Designing a nanobody against a bacterial DUF3303 domain-containing protein

Target, a bacterial DUF3303 domain-containing protein: MQFMLTWTLHPETFEEALQYFSQLTPEDDREQLGESVTLVGRWNDLVSRTGVAILESDDVSAVNDFCLKWTNVCDMKITPVMNDEKVRALGKSRS

Starting nanobody, numbered sequentially rather than by an antibody scheme: QVQLQESGGGLVQPGGSLRLSCAASGTESLSDFVGWYRQAPGKERELVASIITESRRVYAESVEGRFTISRDNVKNTLYLQMNSLKPEDTAMYYCRDLLDGSWGQGTQVTVSS

Structure prediction before any mutation:
């Protein structure tokens, strides 16, 4: 199951959050997400202090646990989403 | 906001050791991103050590090999073990929760003969 994670970083802690994120490695990402959550992709718009990621998991609690670690420095939203393959299959089944 | 209180500072001779503690209180726990800073008289506050993830710590070059950061999640406490202390380590030491933005009030460490 895929989730779209969107966030806006708080301005007062933006530089500190950027510096700490810059120290993290892909292995650190895997550790923080845990075994049940996979990072499909992550993109940041540093000028607007926003970002988006696609996470894959069957465990919504694990997705929330990861996000709650960051709520002091950003506002986050978790939205269930479907890739093109699943959307097209759903559309065919409705005809 | 987590409330932070440092302890364990004091006067010690060069080559000595101290263990600083930072107790978190209130309704919230320490986050995953925590660290120790220090500020010597007339200098800027600098990062000494931080926990980045459960398995990874980062140290300032000036303290690497001598200081060890650790935490106890059950006691909600952050520690700094300082060995082989030098006069240059004299400073006010602060703990910080970097995600919560909270600072402690500080504990003084003085290394002098």
């Amino acid at each position: 199951m895929q989730f779209m994670l969107t966030w806006t970083l708080h301005p007062e802690t933006f530089e500190e959050a950027l510096q700490y994120f810059s120290q993290l490695t892909p292995e650190d990402d895997r550790e923080q997400l845990g075994e049940s959550v996979t990072l499909v992709g992550r993109w940041n718009d540093l000028v607007s202090r926003t970002g988006v990621a696609i996470l894959e998991s069957d465990d919504v609690s694990a997705v929330n646990d990861f996000c709650l670690k960051w709520t002091n420095v950003c506002d986050m939203k978790i939205t269930p989403v479907m890739n093109d393959e699943k959307v097209r299959a759903l559309g065919k089944s409705r005809s | 906001q987590v409330q932070l209180q440092e302890s364990g500072g004091g006067l010690v001779q060069p080559g000595g050791s101290l263990r600083l503690s930072c107790a978190a209180s209130g309704t919230e726990s320490l986050s995953d991103f925590v660290g120790w800073y220090r500020q010597a008289p007339g200098k800027e506050r600098e990062l000494v050590a931080s926990i980045i993830t459960e398995s990874r710590r980062v140290y300032a070059e000036s303290v690497e090999g001598r200081f060890t950061i650790s935490r106890d999640n059950v006691k909600n406490t952050l520690y700094l073990q300082m060995n082989s202390l030098k006069p240059e380590d004299t400073a006010m030491y602060y703990c910080r929760d970097l995600l919560d933005g909270s600072w402690g009030q500080g504990t003084q460490v003085t290394v002098s003969s």

All structures and binding effects here are computed rather than measured, so they may be mistaken.

What do S55F and R56M do to the starting nanobody, our first reference? In its CDR2 loop, S55 hydrogen-bonds to target E31, while R56 forms a salt bridge with target D28 and bonds to the backbone of Q23.

Prediction: The pair is deleterious, and the reference stays. No reliable binding pose emerges, perhaps because two hydrophobic side chains replace polar partners of an acidic patch.

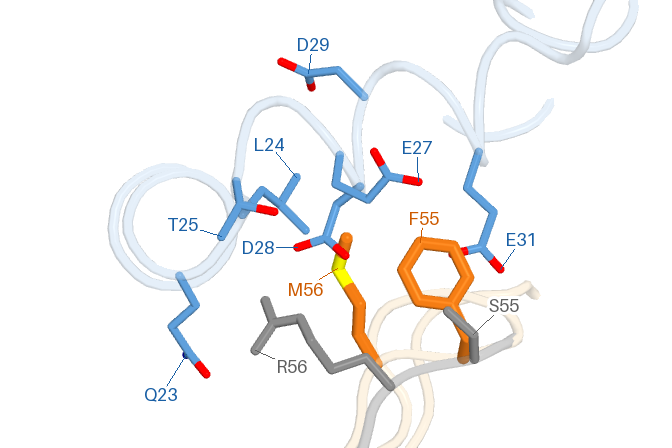
S55F and R56M laid onto the reference pose near target Q23, D28 and E31, with old side chains gray, new ones orange and target residues blue. Throughout, dashed lines are the polar contacts of just the one model drawn; a bond that most other predictions lack is treated as absent in the text.

How does a variant with S55G, V58L and L98M fare? S55 bonds to target E31, V58 in CDR2 grazes target Q23, and L98 in CDR3 rests against target Y20.

Prediction: These mutations are harmful. The nanobody cannot be placed with confidence, so losing the S55 hydroxyl is only one possible cause.

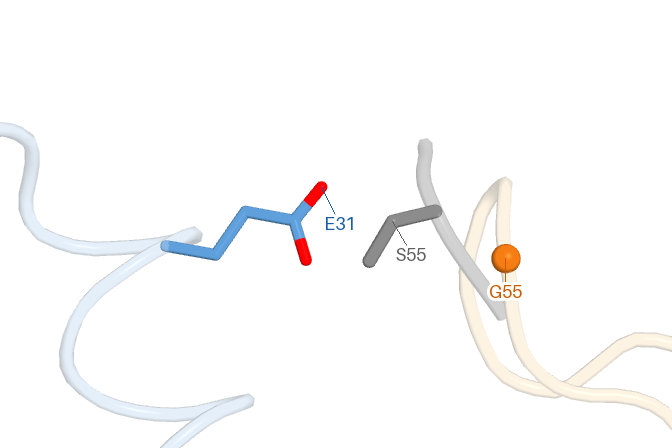
S55G beside target E31.

What if CDR2 takes I52N and V58S? I52 lies against target Y20 and L24, and V58 just reaches target Q23.

Prediction: The effect is strongly deleterious, and the pose is uncertain. A polar asparagine probably makes a poor partner for the aromatic ring and leucine that isoleucine covered.

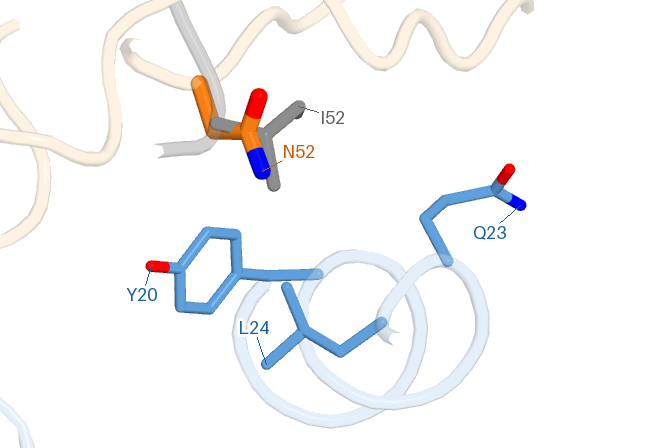
I52N near target Y20, Q23 and L24.

What follows from I52W, R56V and L99W? I52 contacts target Y20 and L24, R56 pairs with target D28, and L99 in CDR3 meets target W70 and V73.

Prediction: Together they are very harmful. Two bulky tryptophans may be hard to accommodate, but there is no dependable pose to show this.

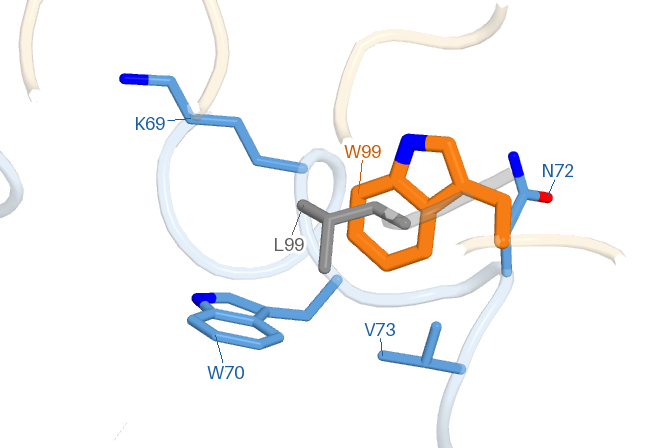
L99W near target K69, W70, N72 and V73.

How do L98F and G101L in CDR3 affect the design? L98 touches target Y20, while G101 has no lasting contact.

Prediction: The pair is beneficial, and this variant becomes the reference. F98 spreads across target T13, E16, A17, Y20 and V73, and L101 reaches target N72. Nanobody framework residue Y37 also gains a hydrogen bond to target E16. The larger side chains probably bury more surface, though their contributions cannot be separated.

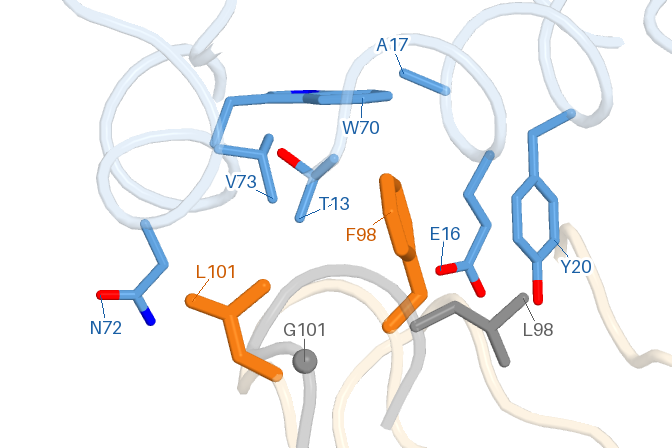
L98F and G101L among target T13, E16, A17, Y20, N72 and V73.

What happens with F33Y, S55A and R56G? F33 in CDR1 contacts target Y20, Q32 and W70, while S55 and R56 engage target E31 and D28, respectively.

Prediction: This combination is harmful. Y33 adds a hydrogen bond to target Q32 but leaves Y20, and A55 and G56 scarcely reach their acidic neighbors. The new bond probably does not repay those losses.

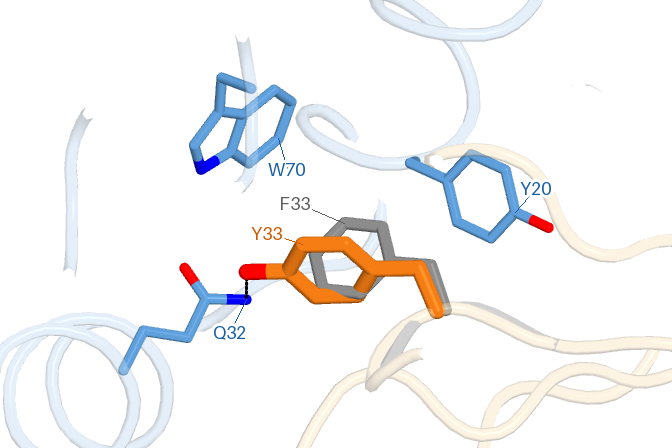
F33Y near target Y20, Q32 and W70.

What do S50G, E54P and L99F bring? In CDR2, S50 brushes target Y20 and Q23, and E54 makes a backbone hydrogen bond with target E31, their negative charges lying close. L99 contacts target K69 and W70 and makes a backbone hydrogen bond with N72.

Prediction: The set is helpful, and all three mutations enter the reference. P54 rests against target E31, F99 keeps the leucine's contacts, and G50 has no steady partner. Relief of charge repulsion is a plausible reason, although E54P is not tested alone.

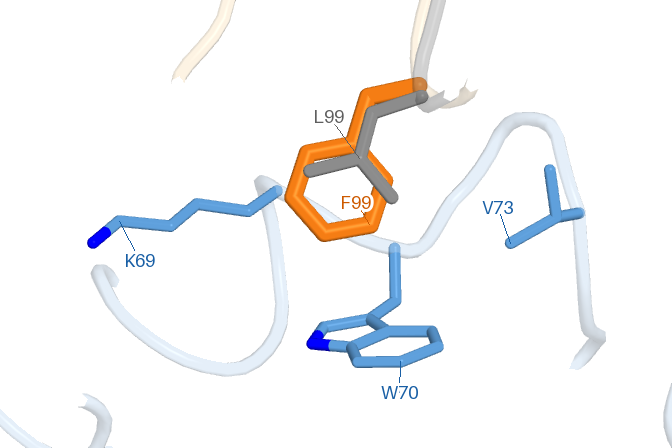
L99F beside target K69, W70 and V73.

How does the design respond to I52L, F98Y and L101S? I52 covers target Y20 and L24, F98 covers target T13, E16, A17 and V73, and L101 touches target N72.

Prediction: The change is severely deleterious. The pose shifts, with Y98 moving to target Q19 and Y20, L52 lying against target Q23, and S101 losing contact. The added hydroxyl may not suit the site phenylalanine occupied, but the other mutations could contribute.

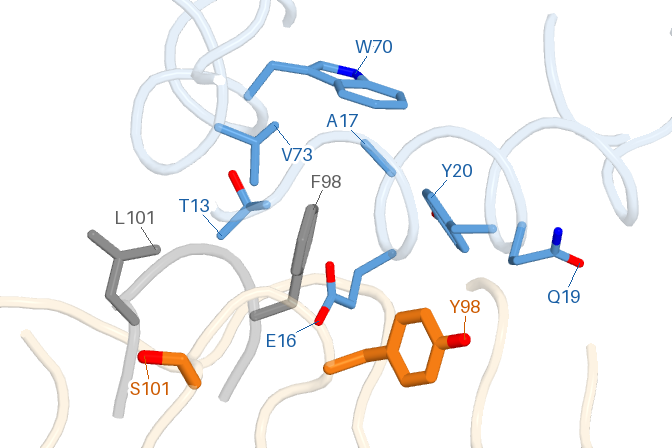
F98Y and L101S with target T13, E16, A17, Q19, Y20 and V73.

What is the effect of D32N and F33Y in CDR1? D32 forms a salt bridge with target K69, and F33 sits against target Y20.

Prediction: These two are very harmful. Y33 still meets target Y20, but uncharged N32 hardly reaches target K69, and nanobody Y37 loses its bond to target E16. The missing salt bridge is a likely contributor.

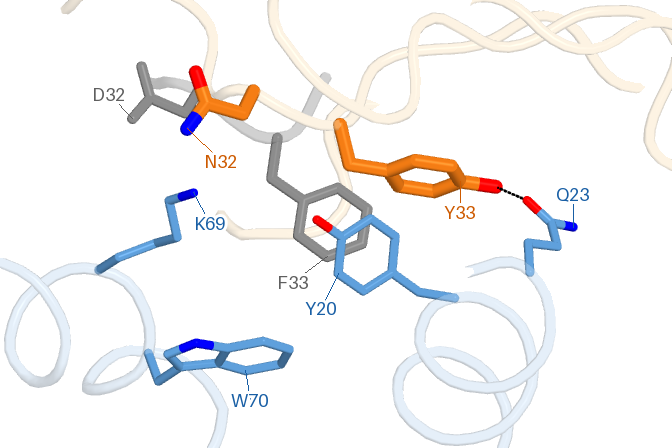
D32N and F33Y near target Y20, Q23, K69 and W70.

What about G50F, S55R and F98R? G50 has no stable contact, S55 bonds to target E31, and F98 occupies the patch around target A17 and V73.

Prediction: The result is strongly deleterious. R55 and R98 form salt bridges with target E31 and E16, respectively, and F50 meets target Q23. However, position 98 loses most of its packing, and nanobody D32 and Y37 lose their polar links. New charge pairs apparently cannot replace that fit.

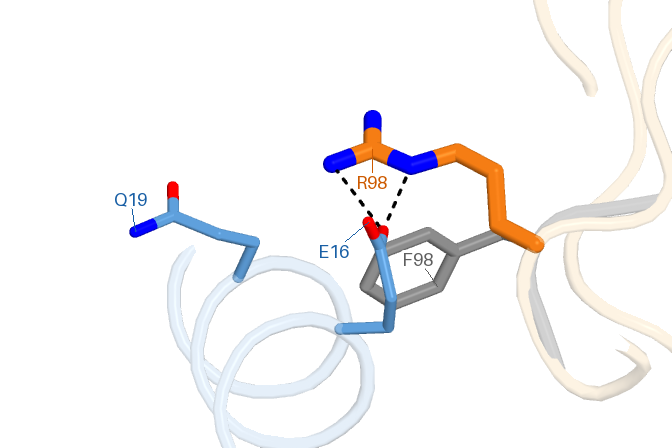
F98R near target E16 and Q19, with the reference laid onto the variant's pose.

How do T53Y, R56V and F98S fare? T53 in CDR2 bonds to target E31 and touches Q32, R56 engages target Q23 and D28, and F98 spans target T13, E16, A17 and V73.

Prediction: This trio is highly harmful. The nanobody repositions, taking Y53 to target N72 and V56 to target K69 and W70, while S98 bonds to target E16. Removing the ring at 98 while enlarging residue 53 may undermine the earlier arrangement.

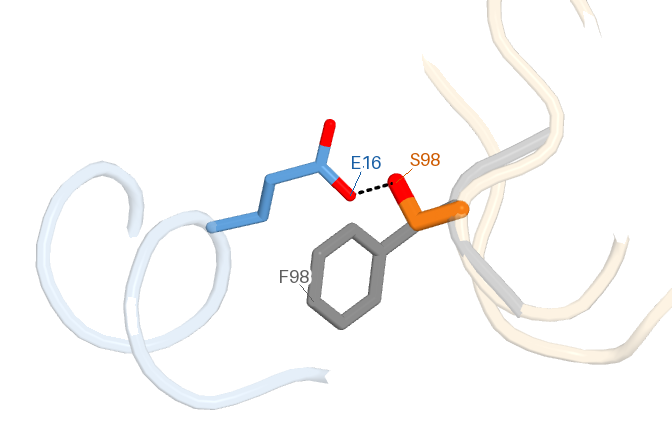
F98S beside target E16, with the reference laid onto the variant's pose.

What if CDR3 carries R96Y, F99L and L101F? R96 forms a salt bridge with target E16, F99 lies on target K69 and W70, and L101 meets target N72.

Prediction: A large deleterious effect follows. Y96 only grazes target E16, L99 retains just target W70, and F101 moves onto the patch used by nanobody F98. Losing the salt bridge, along with the bond from nanobody Y37 to target E16, probably matters.

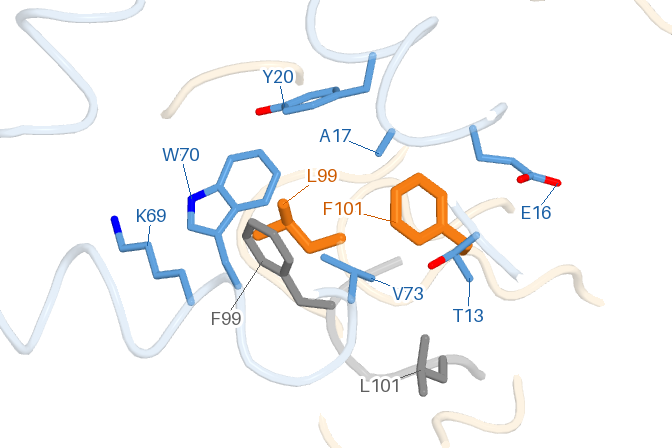
F99L and L101F among target T13, E16, A17, K69, W70 and V73.

What comes of F33K and V58A? F33 contacts target Y20, and V58 now rests against target Q23.

Prediction: The mutations are harmful. K33 still touches target Y20, but A58 hardly reaches target Q23, and nanobody I52 loses target L24. Reduced packing or a charge beside the aromatic surface could be responsible.

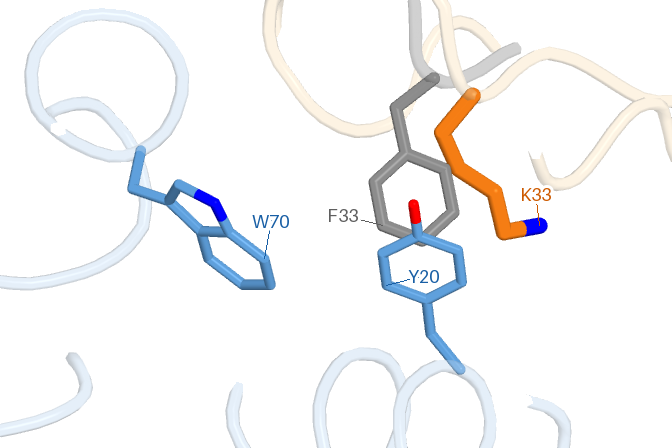
F33K near target Y20 and W70.

How do I52V and R56S change things? I52 lies on target Y20 and L24, while R56 pairs with target D28 and bonds to the backbone of Q23.

Prediction: They are beneficial, and both join the reference. V52 keeps the same hydrophobic partners, and S56 hydrogen-bonds to target D28. The arginine's salt bridge therefore seems dispensable, though the contacts do not explain the gain.

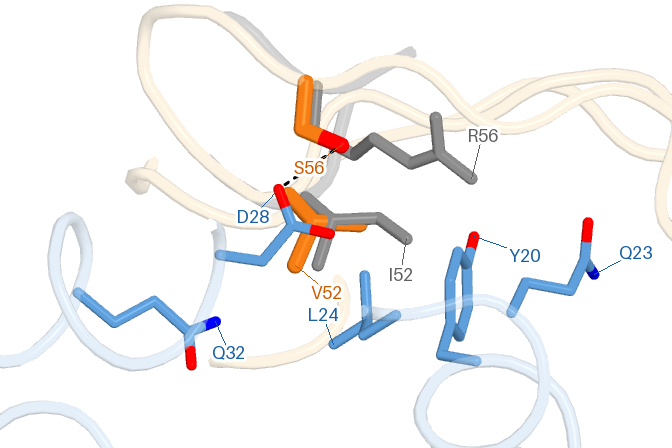
I52V and R56S near target Y20, Q23, L24 and D28.

What does pairing R96Y with L101S do? R96 balances the charge of target E16, and L101 leans on target N72.

Prediction: This pairing is very harmful. Y96 lies against target E16 and Y20 without a salt bridge, and S101 makes only glancing contacts. Nanobody D32 and Y37 also lose their polar links. Both variants with R96Y suggest that target E16 prefers a positive partner here, though neither isolates the mutation.

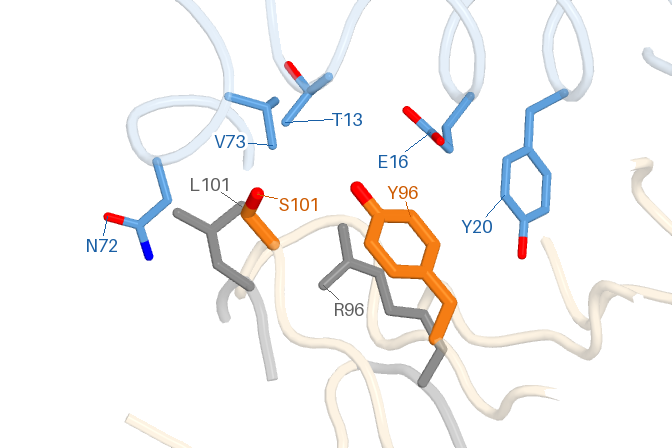
R96Y and L101S with target T13, E16, Y20, N72 and V73.

Where do F33V and T53V lead? F33 touches target Y20, while T53 contacts target D28, E31 and Q32 and hydrogen-bonds to E31.

Prediction: The pair is about neutral, so the reference is kept. Both valines preserve the packing, and nanobody F99 gains target V73. Neither the ring at 33 nor the hydroxyl at 53 appears essential, unless opposing effects cancel.

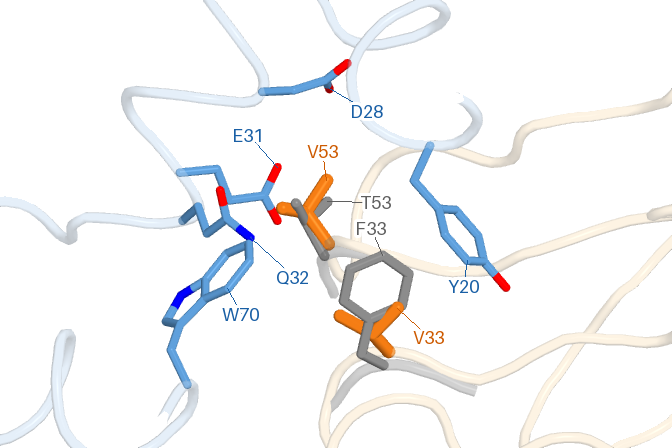
F33V and T53V near target Y20, D28, E31, Q32 and W70.

What results from V34T, Y59F and L101P? V34 in CDR1 skims target Y20, Y59 in CDR2 skims target Q23, and L101 contacts target N72.

Prediction: The combination is strongly deleterious. None of the new residues holds a steady contact, and nanobody F98 trades target V73 for Y20. Proline may distort CDR3 as well as removing the leucine's contact, though the other mutations could also alter loop shape.

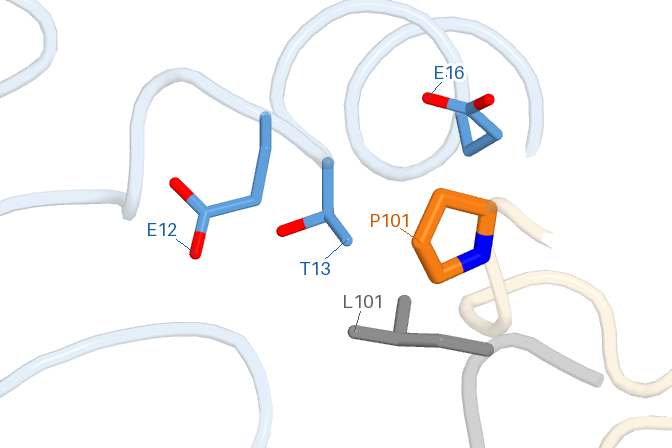
L101P near target E12, T13 and E16, with the reference laid onto the variant's pose.

The best design overall is the reference carrying S50G, I52V, E54P, R56S, L98F, L99F and G101L. Together these are predicted to be highly beneficial relative to the start, and the interface is modelled with confidence.

Final nanobody: QVQLQESGGGLVQPGGSLRLSCAASGTESLSDFVGWYRQAPGKERELVAGIVTPSSRVYAESVEGRFTISRDNVKNTLYLQMNSLKPEDTAMYYCRDFFDLSWGQGTQVTVSS

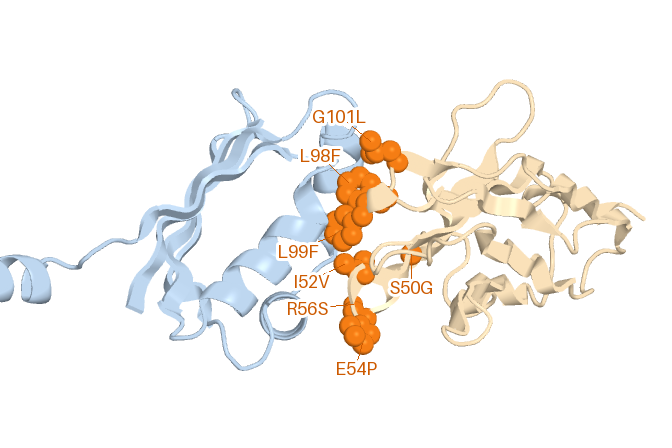
The final complex, with the target pale blue, the nanobody pale orange and side chains that differ from the start as orange spheres.

For this target, the predictions favor a hydrophobic CDR3, with phenylalanine at 98 over target T13, E16, A17 and V73, phenylalanine at 99 against target K69 and W70, and leucine at 101 against target N72. Around it they favor matched polar partners: nanobody R96 and Y37 for target E16, and nanobody D32 for target K69.

In CDR2, they favor compact, uncharged side chains. Valine at 52 covers target Y20 and L24, while threonine or valine at 53, proline at 54 and serines at 55 and 56 meet the acidic stretch around target D28 and E31. Nonpolar nanobody residues at 33, 47 and 58 complete the cover of target Y20.

The predictions argue against a negative charge beside target E31, giving up the salt bridges at nanobody positions 32 and 96, replacing S55, polar groups at 33, 52 or 98, and serine or proline at 101. Because every variant combines mutations, these preferences for single positions remain inferences.